# Varying a minibinder against a DUF952 protein

The surface this binder covers is a patch of helix and loop, where a neighbouring leucine and isoleucine lie among charged side chains and exposed backbone. It belongs to a DUF952 domain-containing protein from Gammaproteobacteria.

Target sequence: MVNLIYKICPASIWNKARTRGIFEGSGIDLIDGYIHFSTAEQVAQTAARHFTGQRDLVLVTADATHLSITWEPARDGDLFPHLYDTLPMTAIIRVIDIPVDDNNQHAFPPEIPIYP

The binder has 66 residues and meets the target with its second and third helices.

Starting binder: EPLTAEEKKKLLLEARDKLLKERQPKTEEQLRSVTTDLYKFFESIGSSNISPFRKLVKEIRKKYLQ

The predicted pose of the binder on its target:
Amino acid sequence: MVNLIYKICPASIWNKARTRGIFEGSGIDLIDGYIHFSTAEQVAQTAARHFTGQRDLVLVTADATHLSITWEPARDGDLFPHLYDTLPMTAIIRVIDIPVDDNNQHAFPPEIPIYP
Amino acid sequence: EPLTAEEKKKLLLEARDKLLKERQPKTEEQLRSVTTDLYKFFESIGSSNISPFRKLVKEIRKKYLQ
């Protein structure tokens, strides 16, 4: 059973984490003290709410099977996966660029659903 | 003379102690305000090593949001 979670991250920060062997969080993760992830169904919403207008982002796919994920509600009550620890590179399945279209909106690959 | 990593860490701890003493956060929202300003300070001193900052935020959350 595959248990995938997703992180939107600036490419520059991810490349530094990849070189170091661990990802310690970016942006709001550092302030909150945990890494925010999304389910596949939550990725588009996360991008719209928190990353609009930002370029040079990557979508990180991680296998949550061996991560200590805490599911916590956001303001609207939906549960989101949080990691109160560092993310090791051994959990990473893939990393892809998130392009921005002509309407300044993030374009996701077909495997990421854009509806609930 | 640029600040050493040790000097930056000392300044960050001093900033933490000052912010916590002045604000005495009791809620997650109040704590987030403190860690936001601490992060701005962390950036302002030219620090790029996030490991000490991440650990500091974890310690603050554990102590003040218990």

Every structure and every change in binding described here is computed, not measured. Each variant is made from the reference, the best design so far, and compared with it. Substituted positions always belong to the binder.

## Variant 1

Q: T35 in helix 2 hydrogen-bonds to the backbone of target I31, and I50 in helix 3 rests against target E24 and L30. What follows from T to V at position 35 and I to Y at position 50?

A: The modelled interaction gets weaker, and the binder has no reliable placement. Valine lacks threonine's hydroxyl and tyrosine may be too bulky, so either could be responsible.

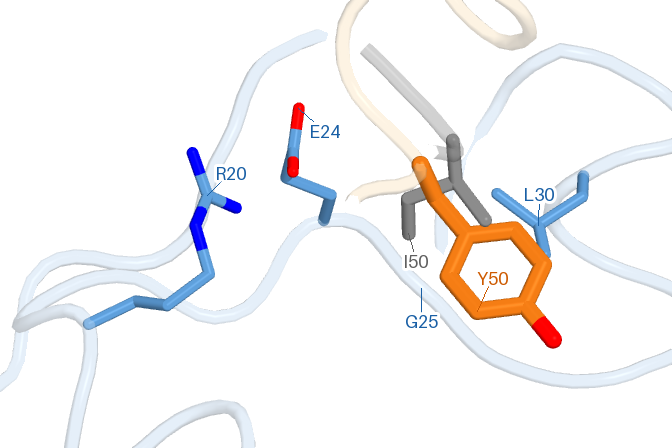
I to Y at position 50 near target E24 and L30, with the old side chain gray, the new one orange and target residues blue. Here and below, any dashes link polar atoms that lie close in one sampled model; the text counts only contacts that most of the models share.

## Variant 2

Q: What about L to I at position 19, Y to L at position 39 and I to F at position 50? L19 in helix 1 has no steady target contact, Y39 in helix 2 lies against target L30 and I31, and I50 meets target E24 and L30.

A: This is a poorer predicted binder, and its contacts are uncertain. Leucine may cover the hydrophobic pair less well than tyrosine, or phenylalanine may crowd position 50.

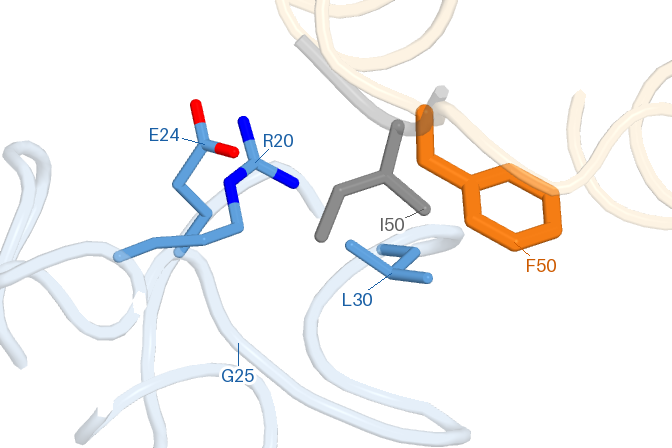
I to F at position 50, overlaid on the reference pose near target E24 and L30.

## Variant 3

Q: R32 in helix 2 forms a salt bridge with target D32. In helix 3, R54 pairs with target E24 and touches target T86, while K58 grazes target Y84. How do R to E at position 32, R to P at position 54 and K to E at position 58 fare?

A: The set is predicted to be harmful. No dependable complex emerges, plausibly because both salt-bridging arginines are gone and proline disturbs the helix.

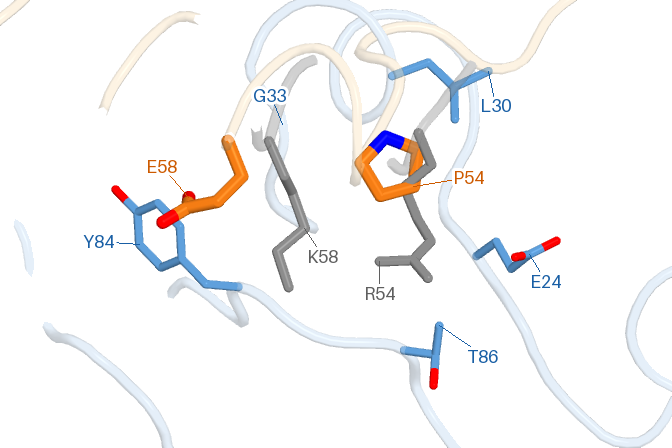
R to P at position 54 and K to E at position 58, overlaid on the reference pose near target E24, Y84 and T86.

## Variant 4

Q: R54 contacts target E24 and T86, and R61, further along helix 3, hydrogen-bonds to the backbone of target D32. What comes of R to Y at position 54 and R to S at position 61?

A: Predicted binding weakens, and the binder's placement is unclear. Tyrosine cannot form a salt bridge, and serine is probably too short to reach the target backbone.

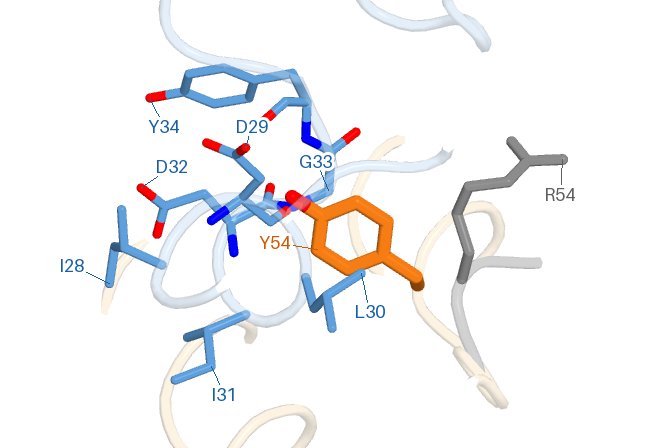
R to Y at position 54, overlaid on the reference pose, with target L30, I31 and D32.

## Variant 5

Q: T36 in helix 2 brushes target I31, while I50 sits against target E24 and L30. What is the effect of T to I at position 36 and I to A at position 50?

A: The result is a poorer predicted binder with no settled position on the target. Alanine may leave a gap beside target L30, although position 36 could also contribute.

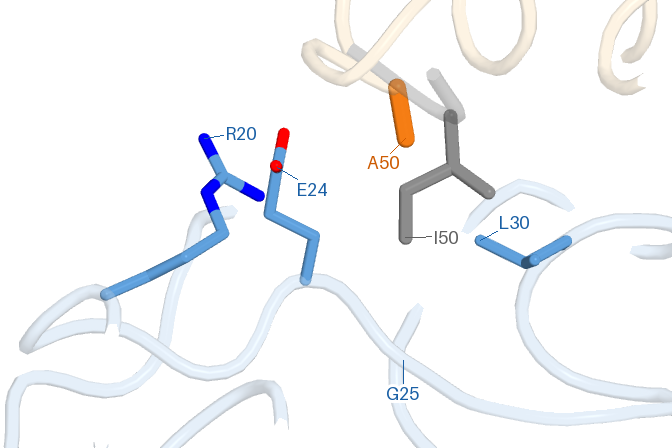
I to A at position 50, beside target R20, E24 and L30.

## Variant 6

Q: What happens with T to F at position 35, I to R at position 50 and V to D at position 57? T35 bonds to the backbone of target I31, I50 meets target E24 and L30, and V57 in helix 3 skims target L30 through G33.

A: The modelled interaction weakens, leaving no trustworthy arrangement to inspect. Possible costs are the lost hydroxyl and the placing of charges against hydrophobic target L30.

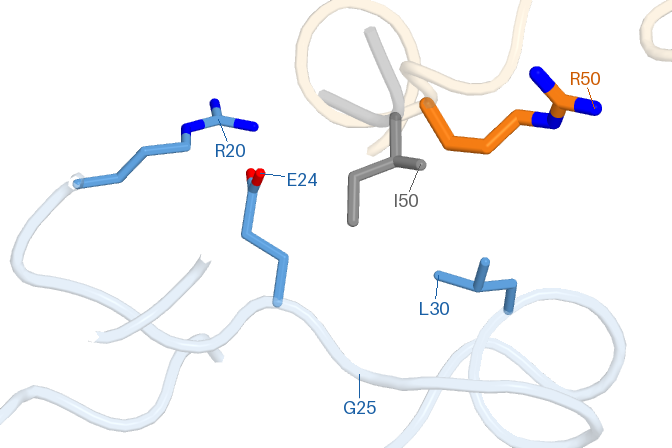
I to R at position 50, overlaid on the reference pose near target R20, E24 and L30.

## Variant 7

Q: Binder L31 in helix 2 makes no consistent target contact, whereas I50 leans on target E24 and L30. How do L to V at position 31 and I to V at position 50 compare?

A: The modelled interaction gets stronger, and this variant becomes the reference. V50 keeps the same partners and V31 gains none, so these contacts do not explain the gain. The smaller branched side chain may simply fit better at position 50.

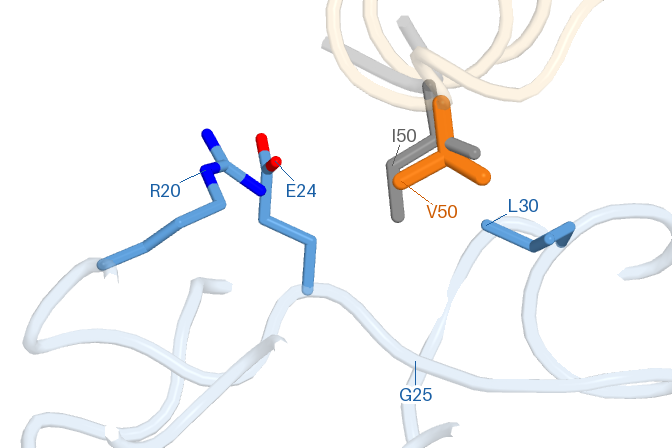
I to V at position 50, beside target E24 and L30.

## Variant 8

Q: T35 now nestles against target I31 as well as bonding to its backbone, and F53 in helix 3 covers target L30. What do T to I at position 35 and F to I at position 53 do?

A: They are predicted to be very harmful, and the binder cannot be placed reliably. Isoleucine offers no side-chain hydrogen bond at position 35, and its branched shape may suit position 53 poorly.

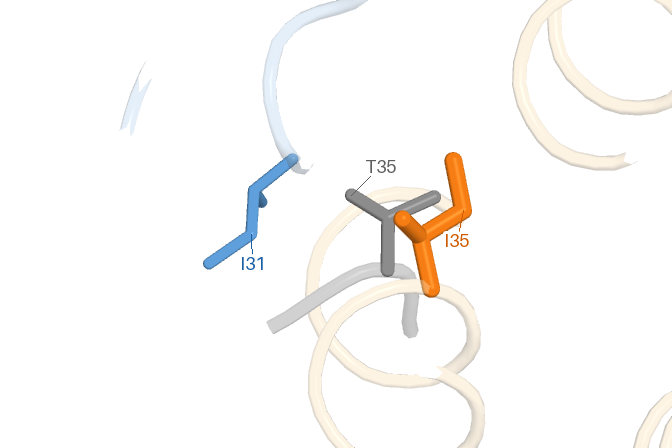
T to I at position 35, beside target I31.

## Variant 9

Q: With T35 touching and bonding to target I31, and V50 against target E24 and L30, what follows from T to L at position 35 and V to I at position 50?

A: Predicted binding gets weaker. L35 still touches target I31 but makes no hydrogen bond, and I50 keeps valine's partners. Binder F53 and R61 gain contacts around target I31 and D32, while R54 loses target T86. The missing bond or the extra bulk at position 50 may outweigh those gains.

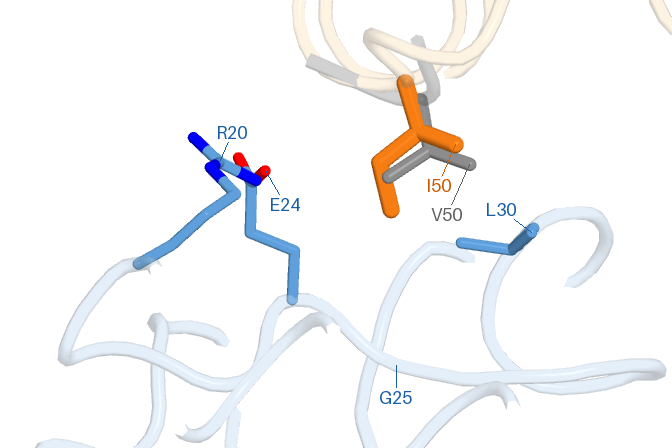
V to I at position 50, beside target E24 and L30.

## Variant 10

Q: S48, in the loop before helix 3, has no steady target partner, and F53 lies on target L30. What comes of S to D at position 48 and F to M at position 53?

A: This is a far better predicted binder, and both substitutions are carried forward. D48 forms a salt bridge with target K16, while M53 only grazes target L30. Binder R32, Y39 and V57 settle against target I31, G27 and L30, respectively. The new charge pair probably helps, and flexible methionine may let its neighbours approach more closely.

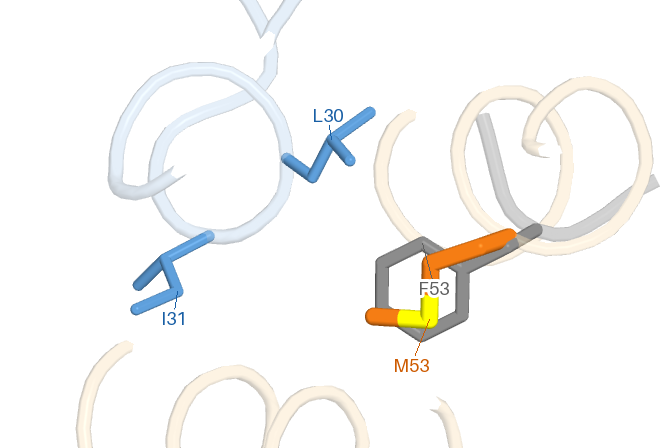
F to M at position 53, near target L30 and I31.

## Variant 11

Q: Binder R32 touches target I31 and pairs with target D32, while D48 pairs with target K16. How does the design respond to R to L at position 32 and D to E at position 48?

A: The modelled interaction gets much weaker. E48 keeps its salt bridge, but L32 merely brushes arginine's former partners. Binder T36, V57 and K58 also lose contacts with target I31, L30 and Y84, respectively. Removing the arginine seems the likelier cause, though it is not tested alone.

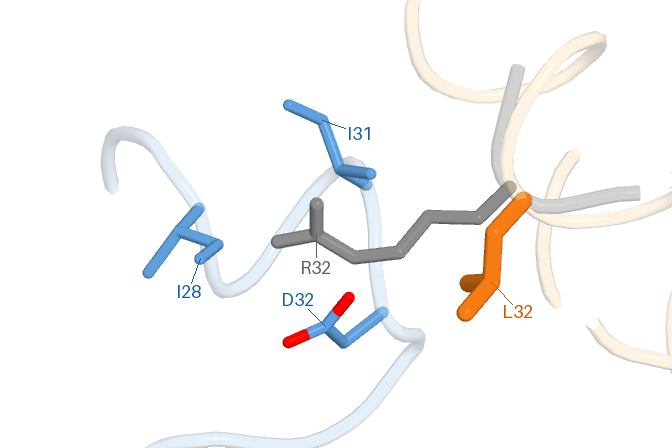
R to L at position 32, near target I28, I31 and D32.

## Variant 12

Q: What about E to N at position 1, F to Y at position 42 and P to L at position 52? These sit at the chain's start, in helix 2 and in helix 3, and none has a steady target contact.

A: The combination is predicted to be helpful and becomes the reference. Of the new residues, only Y42 reaches the target, at L30. Binder M53 also closes onto that leucine, D48 gains a backbone hydrogen bond with target R20, and R54 bonds to the backbone of target Y84. Fuller burial of the leucine may explain the gain, though replacing proline could also adjust helix 3.

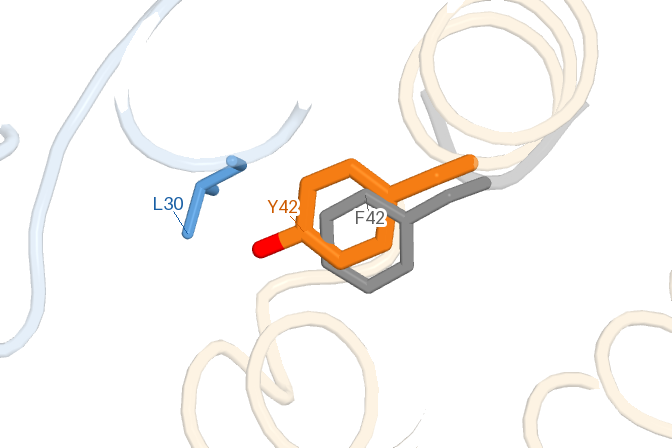
F to Y at position 42, beside target L30.

## Variant 13

Q: K58 hydrogen-bonds to the backbone of target G33 and Y84, and R61 touches target D32 and bonds to its backbone. What results from K to Q at position 58 and R to E at position 61?

A: Predicted binding falls sharply, with no dependable pose. Long, positive side chains probably suit these backbone oxygens, whereas glutamate cannot donate the bond and may repel target D32.

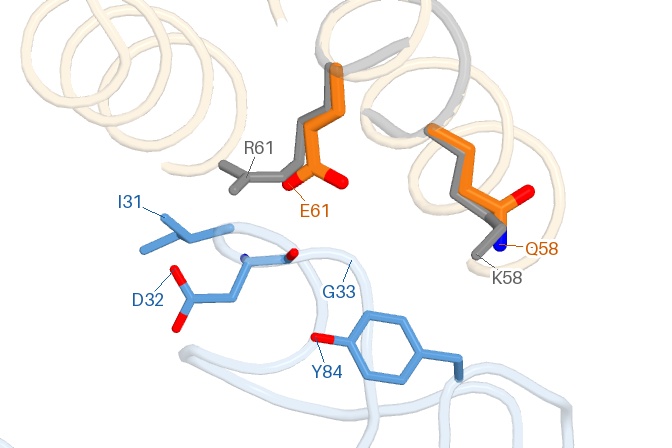
K to Q at position 58 and R to E at position 61, overlaid on the reference pose near target D32, G33 and Y84.

## Variant 14

Q: T36 touches target I31, Y39 covers target G27, L30 and I31 and bonds to that glycine's backbone, and D48 engages target K16 and R20. How do T to E at position 36, Y to L at position 39 and D to T at position 48 fare?

A: They give a far poorer predicted binder. E36 still meets target I31, but L39 scarcely reaches the hydrophobic pair and T48 has no steady partner. Binder R32 and M53 lose packing too. A new salt bridge from R54 to target D85 apparently cannot offset these losses.

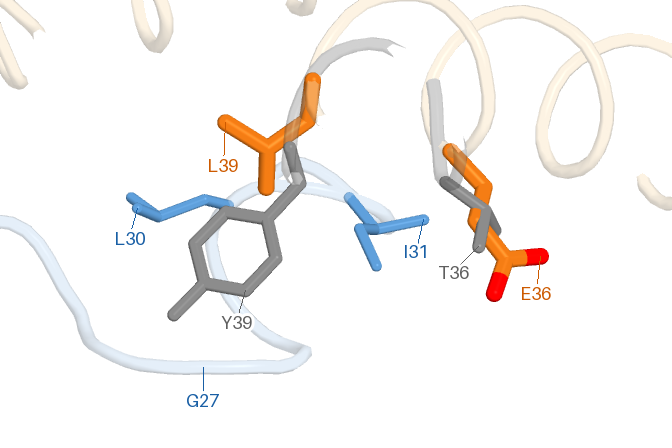
Y to L at position 39 and T to E at position 36, near target G27, L30 and I31.

## Variant 15

Q: Y42 rests on target L30, while R54 lies along target E24 and T86 and bonds to the backbone of target Y84. What is the effect of Y to Q at position 42 and R to P at position 54?

A: The pair is predicted to be very harmful, and the new contacts are uncertain. Proline probably distorts helix 3 besides removing arginine's reach, and glutamine offers less hydrophobic cover than tyrosine.

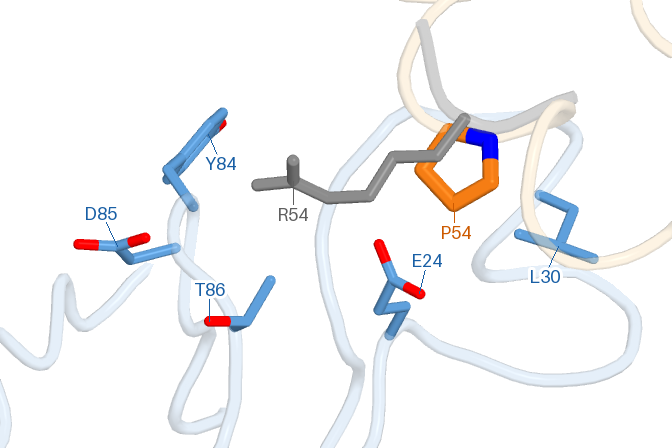
R to P at position 54, overlaid on the reference pose near target E24, Y84 and T86.

## Variant 16

Q: S51 in helix 3 hydrogen-bonds to target E24, and K58 to the backbone of target G33 and Y84. What happens with S to E at position 51 and K to Y at position 58?

A: The modelled interaction becomes far weaker. E51 presses its negative charge close to target E24, Y58 has no steady contact, and R54 loses its bond to target Y84. Repulsion and lost hydrogen bonds may both contribute.

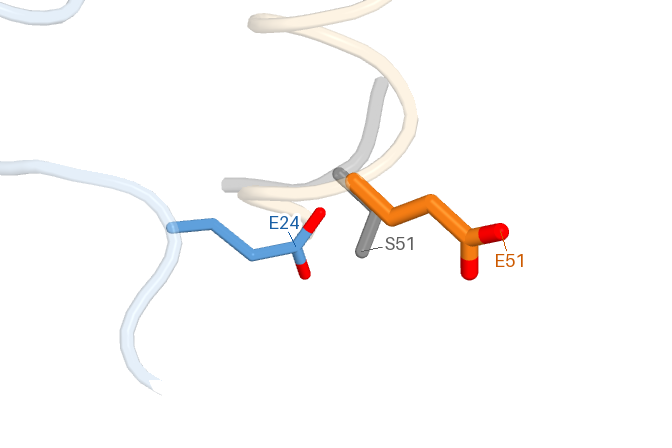
S to E at position 51, beside target E24.

## Variant 17

Q: Binder R32 engages target I31 and D32, R54 meets target E24, Y84 and T86, and V57 touches target L30. What follows from R to A at position 32, R to I at position 54 and V to A at position 57?

A: This is a much poorer predicted binder that finds no reliable placement. The shorter side chains probably give up polar bonds and packing across both helices.

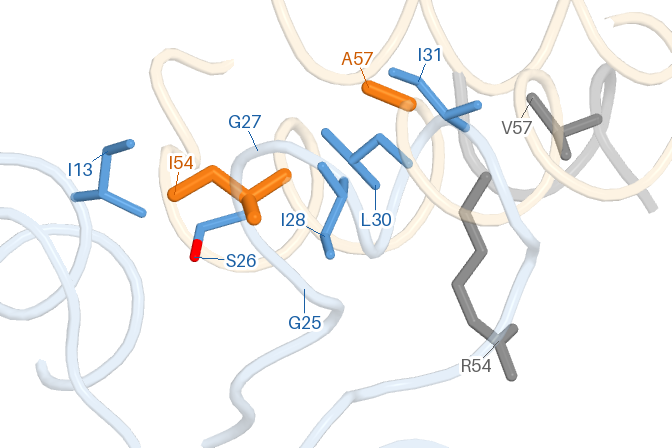
R to I at position 54 and V to A at position 57, overlaid on the reference pose, with target G27, L30 and I31.

## What the predictions favor

The best design is variant 12, a far better predicted binder than the start. It carries N1, V31, Y42, D48, V50, L52 and M53.

Final binder: NPLTAEEKKKLLLEARDKLLKERQPKTEEQVRSVTTDLYKFYESIGSDNVSLMRKLVKEIRKKYLQ

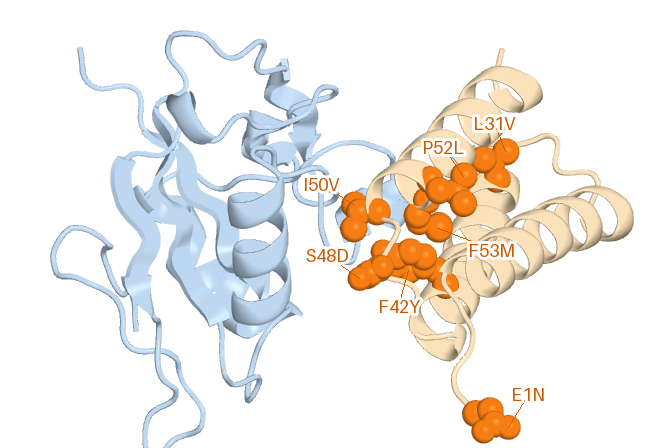
The final complex, with the target pale blue, the binder pale orange and side chains that differ from the start as orange spheres.

Because substitutions come in groups, preferences at single positions are inferences. The predictions favor close packing around target L30 and I31, with tyrosines at binder positions 39 and 42, valines at 50 and 57, and methionine at 53. Threonines at 35 and 36 flank target I31, the former also bonding to its backbone.

Around this core, they favor complementary polar groups: binder R32 for target D32, D48 for target K16, and small, neutral S51 for target E24. Long, positive side chains at binder positions 54, 58 and 61 reach the target's backbone at D32, G33 and Y84.

The predictions argue against acidic residues at binder positions 51 and 61, proline at 54, large side chains or alanine at 50, and hydrophobic replacements that give up the polar bonds at 32, 35, 39, 54 or 58.